The binder covers a mostly helical surface of MntR, a transcriptional regulator from Bacillota, where leucine, methionine, valine and tyrosine side chains lie among charged and polar ones. It is a helical minibinder of 63 residues. All structures and binding effects described here come from computation, and none has been measured.

Target sequence: MWILLSPSLEDYLEEIYRFHTSLGVVRVTDISHKLNVSLPSVTKAMRKLKALNYITYQKYGHIALTATGNETGKFLVRRNQIIQEFLLMLQANCNIAAEAEAIEHYLSKSTIGSFQALVVFMRKNPDVYQQFYAFLESCQMLDS

Starting binder sequence: MSEPEALVRAGRATIRHLEQGMYPEFAEARLRYLLERARDDPSAAAELRDLLEIVREAKRREQ

The two are predicted to dock like this:
Amino acid sequence: MWILLSPSLEDYLEEIYRFHTSLGVVRVTDISHKLNVSLPSVTKAMRKLKALNYITYQKYGHIALTATGNETGKFLVRRNQIIQEFLLMLQANCNIAAEAEAIEHYLSKSTIGSFQALVVFMRKNPDVYQQFYAFLESCQMLDS
Amino acid sequence: MSEPEALVRAGRATIRHLEQGMYPEFAEARLRYLLERARDDPSAAAELRDLLEIVREAKRREQ
């Protein structure tokens, strides 16, 4: 059964996955610095994620992902990437990373899949993308 | 701001998007459109052509 994580817990699990894949080790202090939160806040979030079976504790206090945690974390990182790719495809003047972070927690998997499909379709059809960009520019003539 | 100036500004924004991770094929498509729009302004066309080459170099490196 998929249990919905709060936006805050999703951010923690996403960063756990990113550290796991980039460094091979997940440390509470790295999470604290990356998310700019206190160590007690990280510890509280880790207890919740452990209780929900997303992580376990390892030797020397390191954090490991369970199979569920790994699958969910992979999705959360991929979700963020798909939204950024979509926004880059569409947006002329916004903070892409900030907008992706602002909306990602509230989109369904179905919506994320549709975003991905559209980006892939446009990558394979650059003349179609050019027509879309021309239309988008006509709609946004009032912006710099 | 004149249309040629707006077209060049949009071209420079496209380069910034490429630097942010926009796929080069999208950046190329945007610049080709802008260059076609600017074909009657030699200065704007020249700058947009230079920007398009930057994108095409990035596309080649990706392949």

What does the charge reversal E25K do in the binder's second helix?

Result: It is predicted to be very damaging. Glu25 packs against the target's Arg123 and forms a salt bridge with it, whereas the lysine variant cannot be placed reliably. Attraction has probably turned into repulsion.

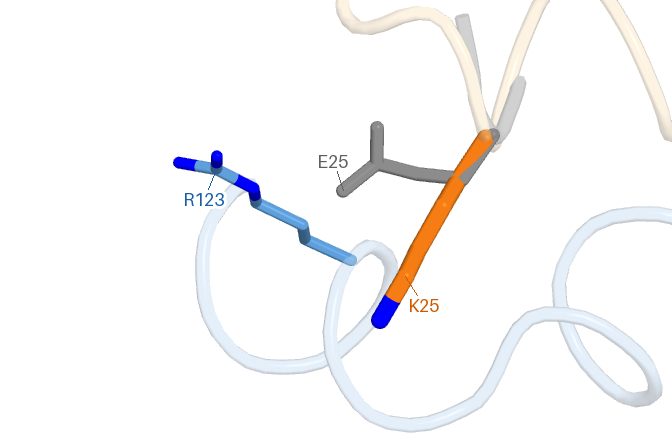
E25K beside target Arg123, with the old side chain in gray, the new one in orange and the target in blue. In every panel, a dashed line is a polar contact in that particular model; the discussion ignores those that don't recur across predictions.

How does F26Q, an amide in place of the neighboring aromatic ring, fare?

Result: The modelled interface deteriorates sharply. The binder's Phe26 nestles among the target's Met89, Val119, Met122, Arg123 and Tyr129. With glutamine no dependable binding arrangement emerges, suggesting that this largely nonpolar patch needs a hydrophobic partner.

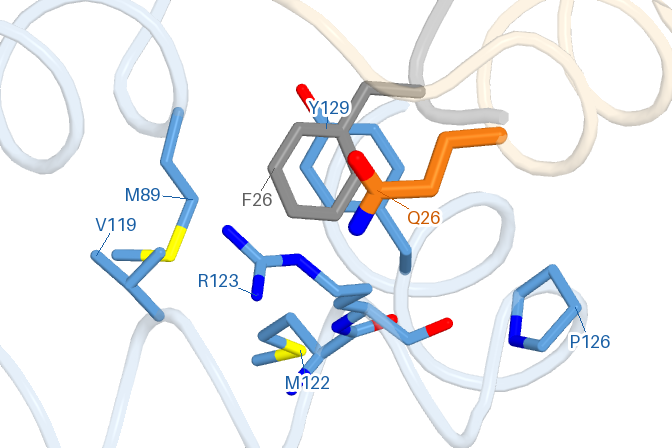
F26Q among target Met89, Val119, Met122, Arg123, Pro126 and Tyr129.

What about a shorter amide, F26N?

Result: This variant is far inferior to the starting design by the score. Its position on the target is uncertain, and asparagine is likely both too small and too polar to replace the ring's packing.

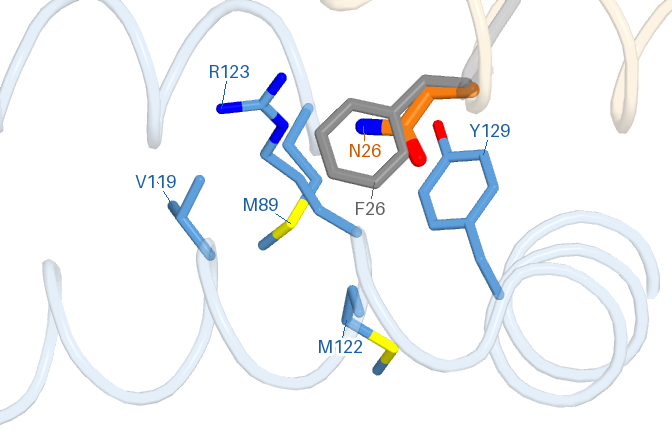
F26N laid onto the earlier design's pose, with target Met89, Val119, Met122, Arg123 and Tyr129.

And an acid at the same position, F26E?

Result: The edit is predicted to destabilize the complex greatly. Glutamate could in principle pair with the target's Arg123, but no convincing complex results. Losing the ring and burying a charge presumably outweigh any such attraction.

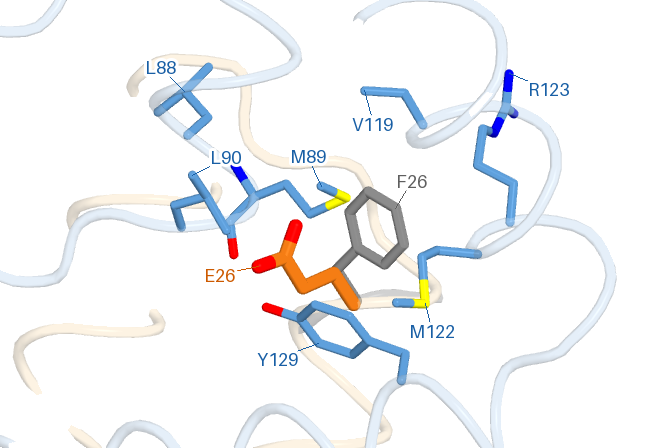
F26E superposed on the earlier design's pose, with target residues including Met89, Val119, Arg123 and Tyr129.

What follows from R9K in the binder's first helix?

Result: It is predicted to be tolerated, with no real gain, so the starting design stays. The positive charge is preserved, and neither side chain holds a steady contact with the target.

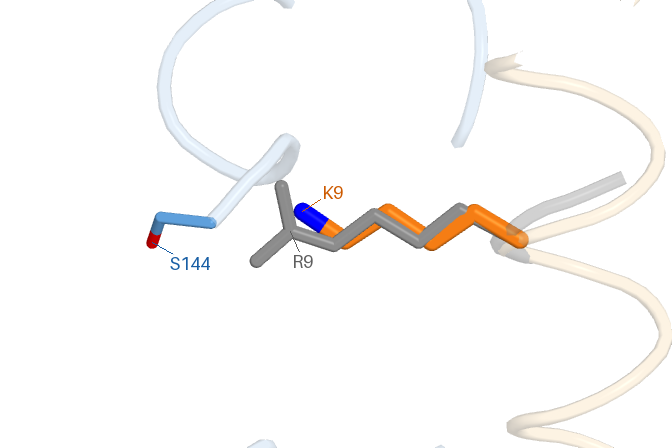
R9K near target Ser144.

How does H17R, further along that helix, affect the complex?

Result: The modelled interface improves. The binder's His17 rests against the target's Leu88 and Gln91. Arginine keeps both contacts, reaches Ile96 and hydrogen-bonds to the target backbone at Ala92 and Cys94. Its length and hydrogen-bond donors probably let it engage carbonyls beyond histidine's reach. This variant becomes the best design so far.

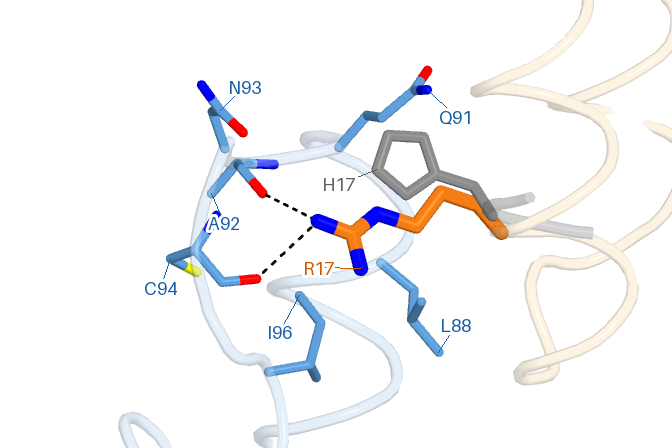
H17R with target Leu88, Gln91, Ala92, Asn93, Cys94 and Ile96.

With H17R carried forward, what does R37H do in the second helix?

Result: The variant is about level by the score and is not adopted. In this design neither Arg37 nor the histidine replacing it touches the target consistently, so there seems little to lose or gain.

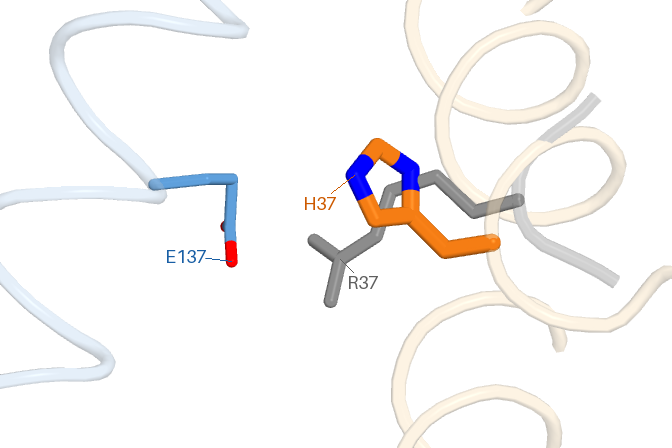
R37H near target Glu137.

What is the effect of D50E in the binder's third helix?

Result: The modelled interface is essentially unchanged, and Asp50 stays. The edit lengthens an acid by one carbon, and neither version makes lasting contact with the target.

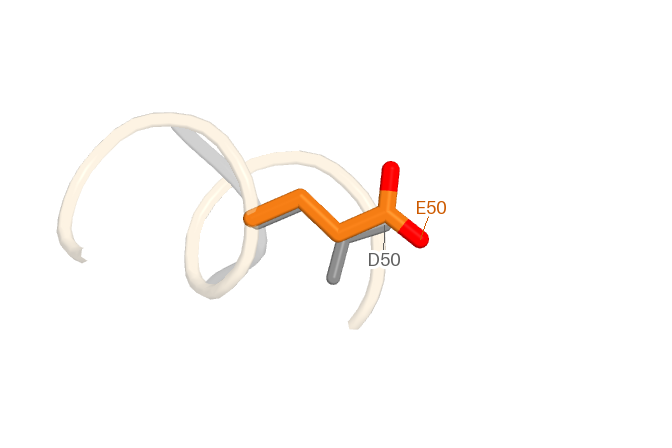
D50E, with no target residue close enough to be drawn.

How does L34I, which moves a side-chain branch in the second helix, compare?

Result: By the score it is neither superior nor inferior, and the binder keeps Leu34. Both isomers lie against the target's Tyr133 and apparently offer it similar nonpolar surfaces.

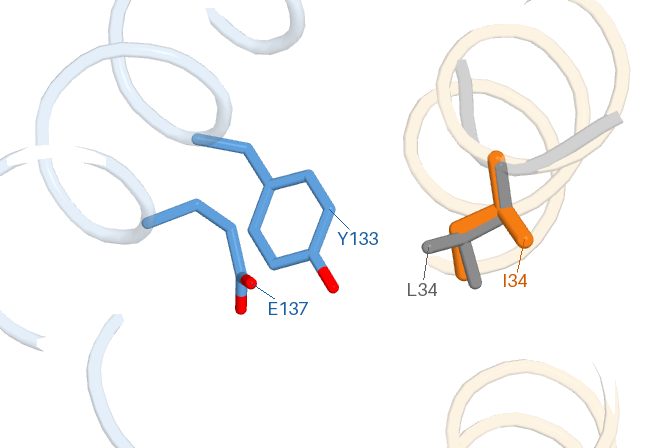
L34I with target Tyr133 and Glu137.

What happens when R37E reverses a charge in the same helix?

Result: A large destabilization of the complex is predicted. The binder's Arg37 has no steady partner at this stage, yet the glutamate variant cannot be docked with confidence. Lost contacts do not explain this. Repulsion from the target's nearby Glu137 might, and would fit the tolerance of mostly uncharged histidine.

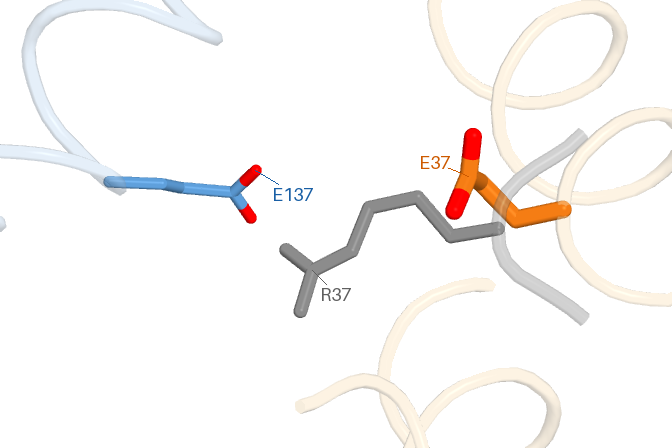
R37E near target Glu137.

What comes of A29M, a longer side chain in the second helix?

Result: It is far inferior by the score to the best design so far. The binder's Ala29 sits against the target's Tyr129 and Gln130, while methionine leaves the binding arrangement unresolved. There is probably room for little more than a methyl group.

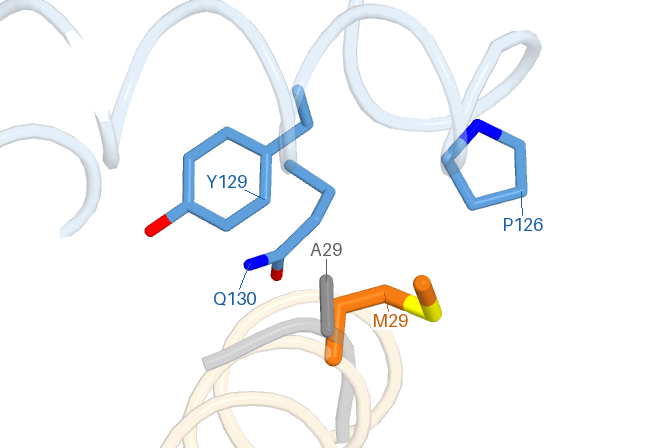
A29M with target Pro126, Tyr129 and Gln130.

And R30A, a shorter side chain at the next position?

Result: This edit is predicted to be highly advantageous. In the H17R design, the binder's Arg30 hydrogen-bonds to the target's Gln91, Tyr129 and Leu90 backbone, and leans on Gln91 and Tyr133. Alanine retains only the Tyr133 contact. Meanwhile the binder's Arg17 gains hydrogen bonds to the side chain and backbone of Gln91, giving up Cys94 and Ile96.

The contacts alone do not explain so large a gain. Possibly confining a bulky, charged arginine costs more than its hydrogen bonds return, and removing it frees Gln91 for Arg17. The best design so far now carries H17R and R30A.

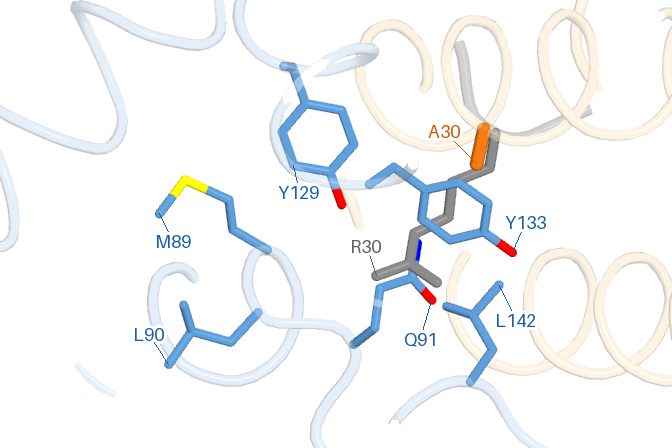
R30A with target Met89, Leu90, Gln91, Tyr129, Tyr133 and Leu142.

Starting from that design, what does Y33N do one helical turn further on?

Result: The modelled interface deteriorates severely. The binder's Tyr33 lies across the target's Gln130, Tyr133, Ala134 and Glu137, and hydrogen-bonds to Glu137. Asparagine reaches only Tyr133, so it appears too short for this surface. New packing between binder Glu25 and target Arg123 does not compensate.

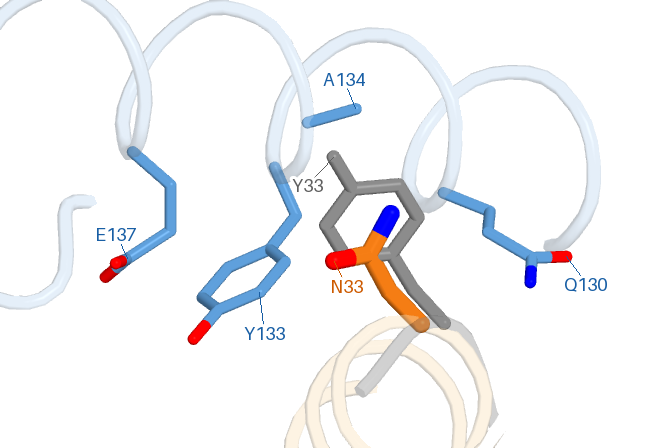
Y33N with target Gln130, Tyr133, Ala134 and Glu137.

What if Y33G removes that side chain altogether?

Result: The predicted damage is large. Glycine merely grazes the target's Gln130 and may also loosen the helix. Elsewhere in the binder, Arg17 loses its hydrogen bonds to target Gln91, while Thr14 gains a bond to that residue and Glu25 settles against target Arg123. The missing tyrosine is the likeliest main cause.

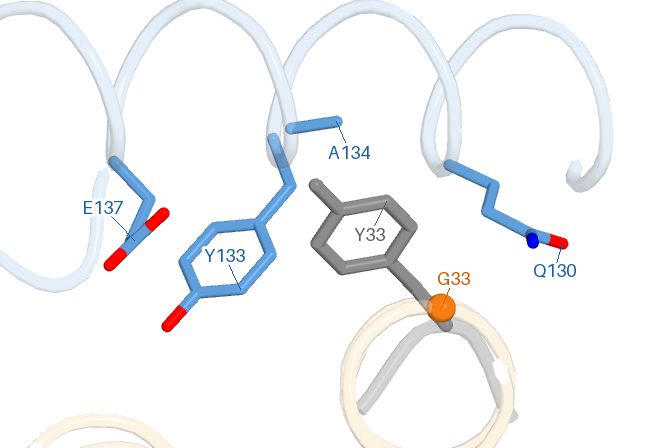
Y33G with target Gln130, Tyr133, Ala134 and Glu137.

How does a flexible nonpolar replacement, Y33M, perform?

Result: By the score, it is much inferior. Methionine touches the same target residues as tyrosine but lacks the hydrogen bond to Glu137. Reaching the surface is evidently not enough. The flat ring, the hydroxyl or both may matter, and these variants do not separate them.

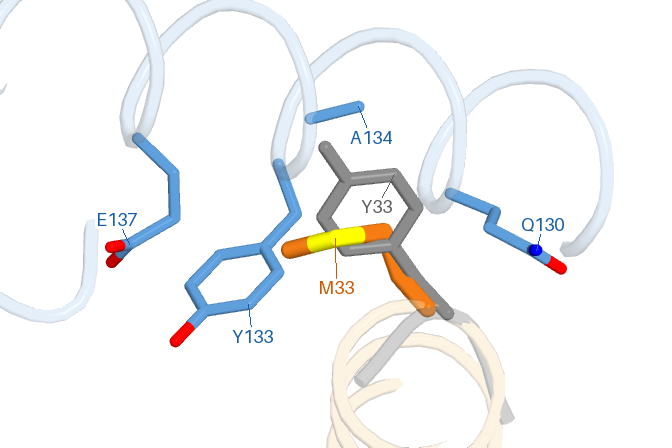
Y33M with target Gln130, Tyr133, Ala134 and Glu137.

What does R37N, a neutral amide in the second helix, change?

Result: It is predicted to destabilize the complex. In the design carrying R30A, the binder's Arg37 forms a salt bridge with the target's Glu137, whereas asparagine finds no regular partner. Losing that bridge is the likely cost; histidine is tolerated in the earlier design, where the bridge is not established.

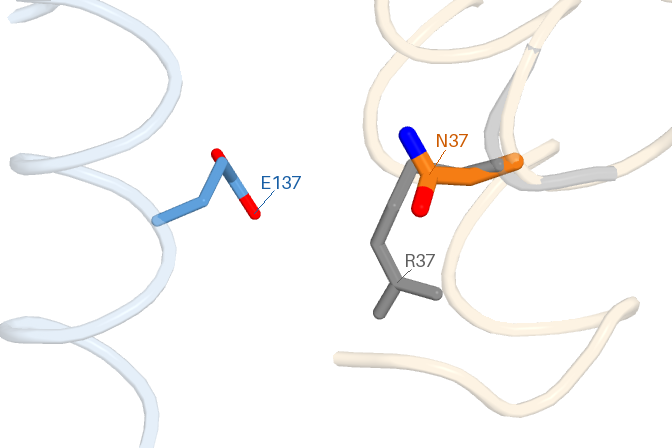
R37N near target Glu137.

The best design overall combines H17R and R30A, and is far superior to the start by the score, with a confidently predicted interface.

Final binder sequence: MSEPEALVRAGRATIRRLEQGMYPEFAEAALRYLLERARDDPSAAAELRDLLEIVREAKRREQ

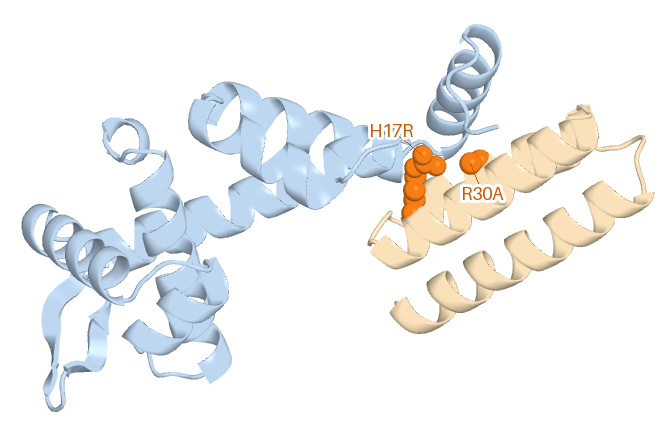
The whole final complex, with the target in pale blue, the binder in pale orange and the side chains that differ from the start as orange spheres.

What does this target want from a binder?

The predictions favor aromatic anchors on the binder's second helix: Phe26 in the nonpolar patch around target Met89, Val119 and Met122, and Tyr33 against target Tyr133 and Glu137. Between the anchors they favor small side chains, with alanine at positions 29 and 30, while position 34 accepts leucine or isoleucine. Around this core they favor a long hydrogen-bond donor, Arg17, for the target loop at Gln91 and Ala92, and complementary charges, with binder Glu25 facing target Arg123 and binder Arg37 facing target Glu137.

In the binder, the predictions disfavor polar residues at position 26, giving up the tyrosine at 33, added bulk at 29, arginine at 30, and reversed charges at 25 or 37.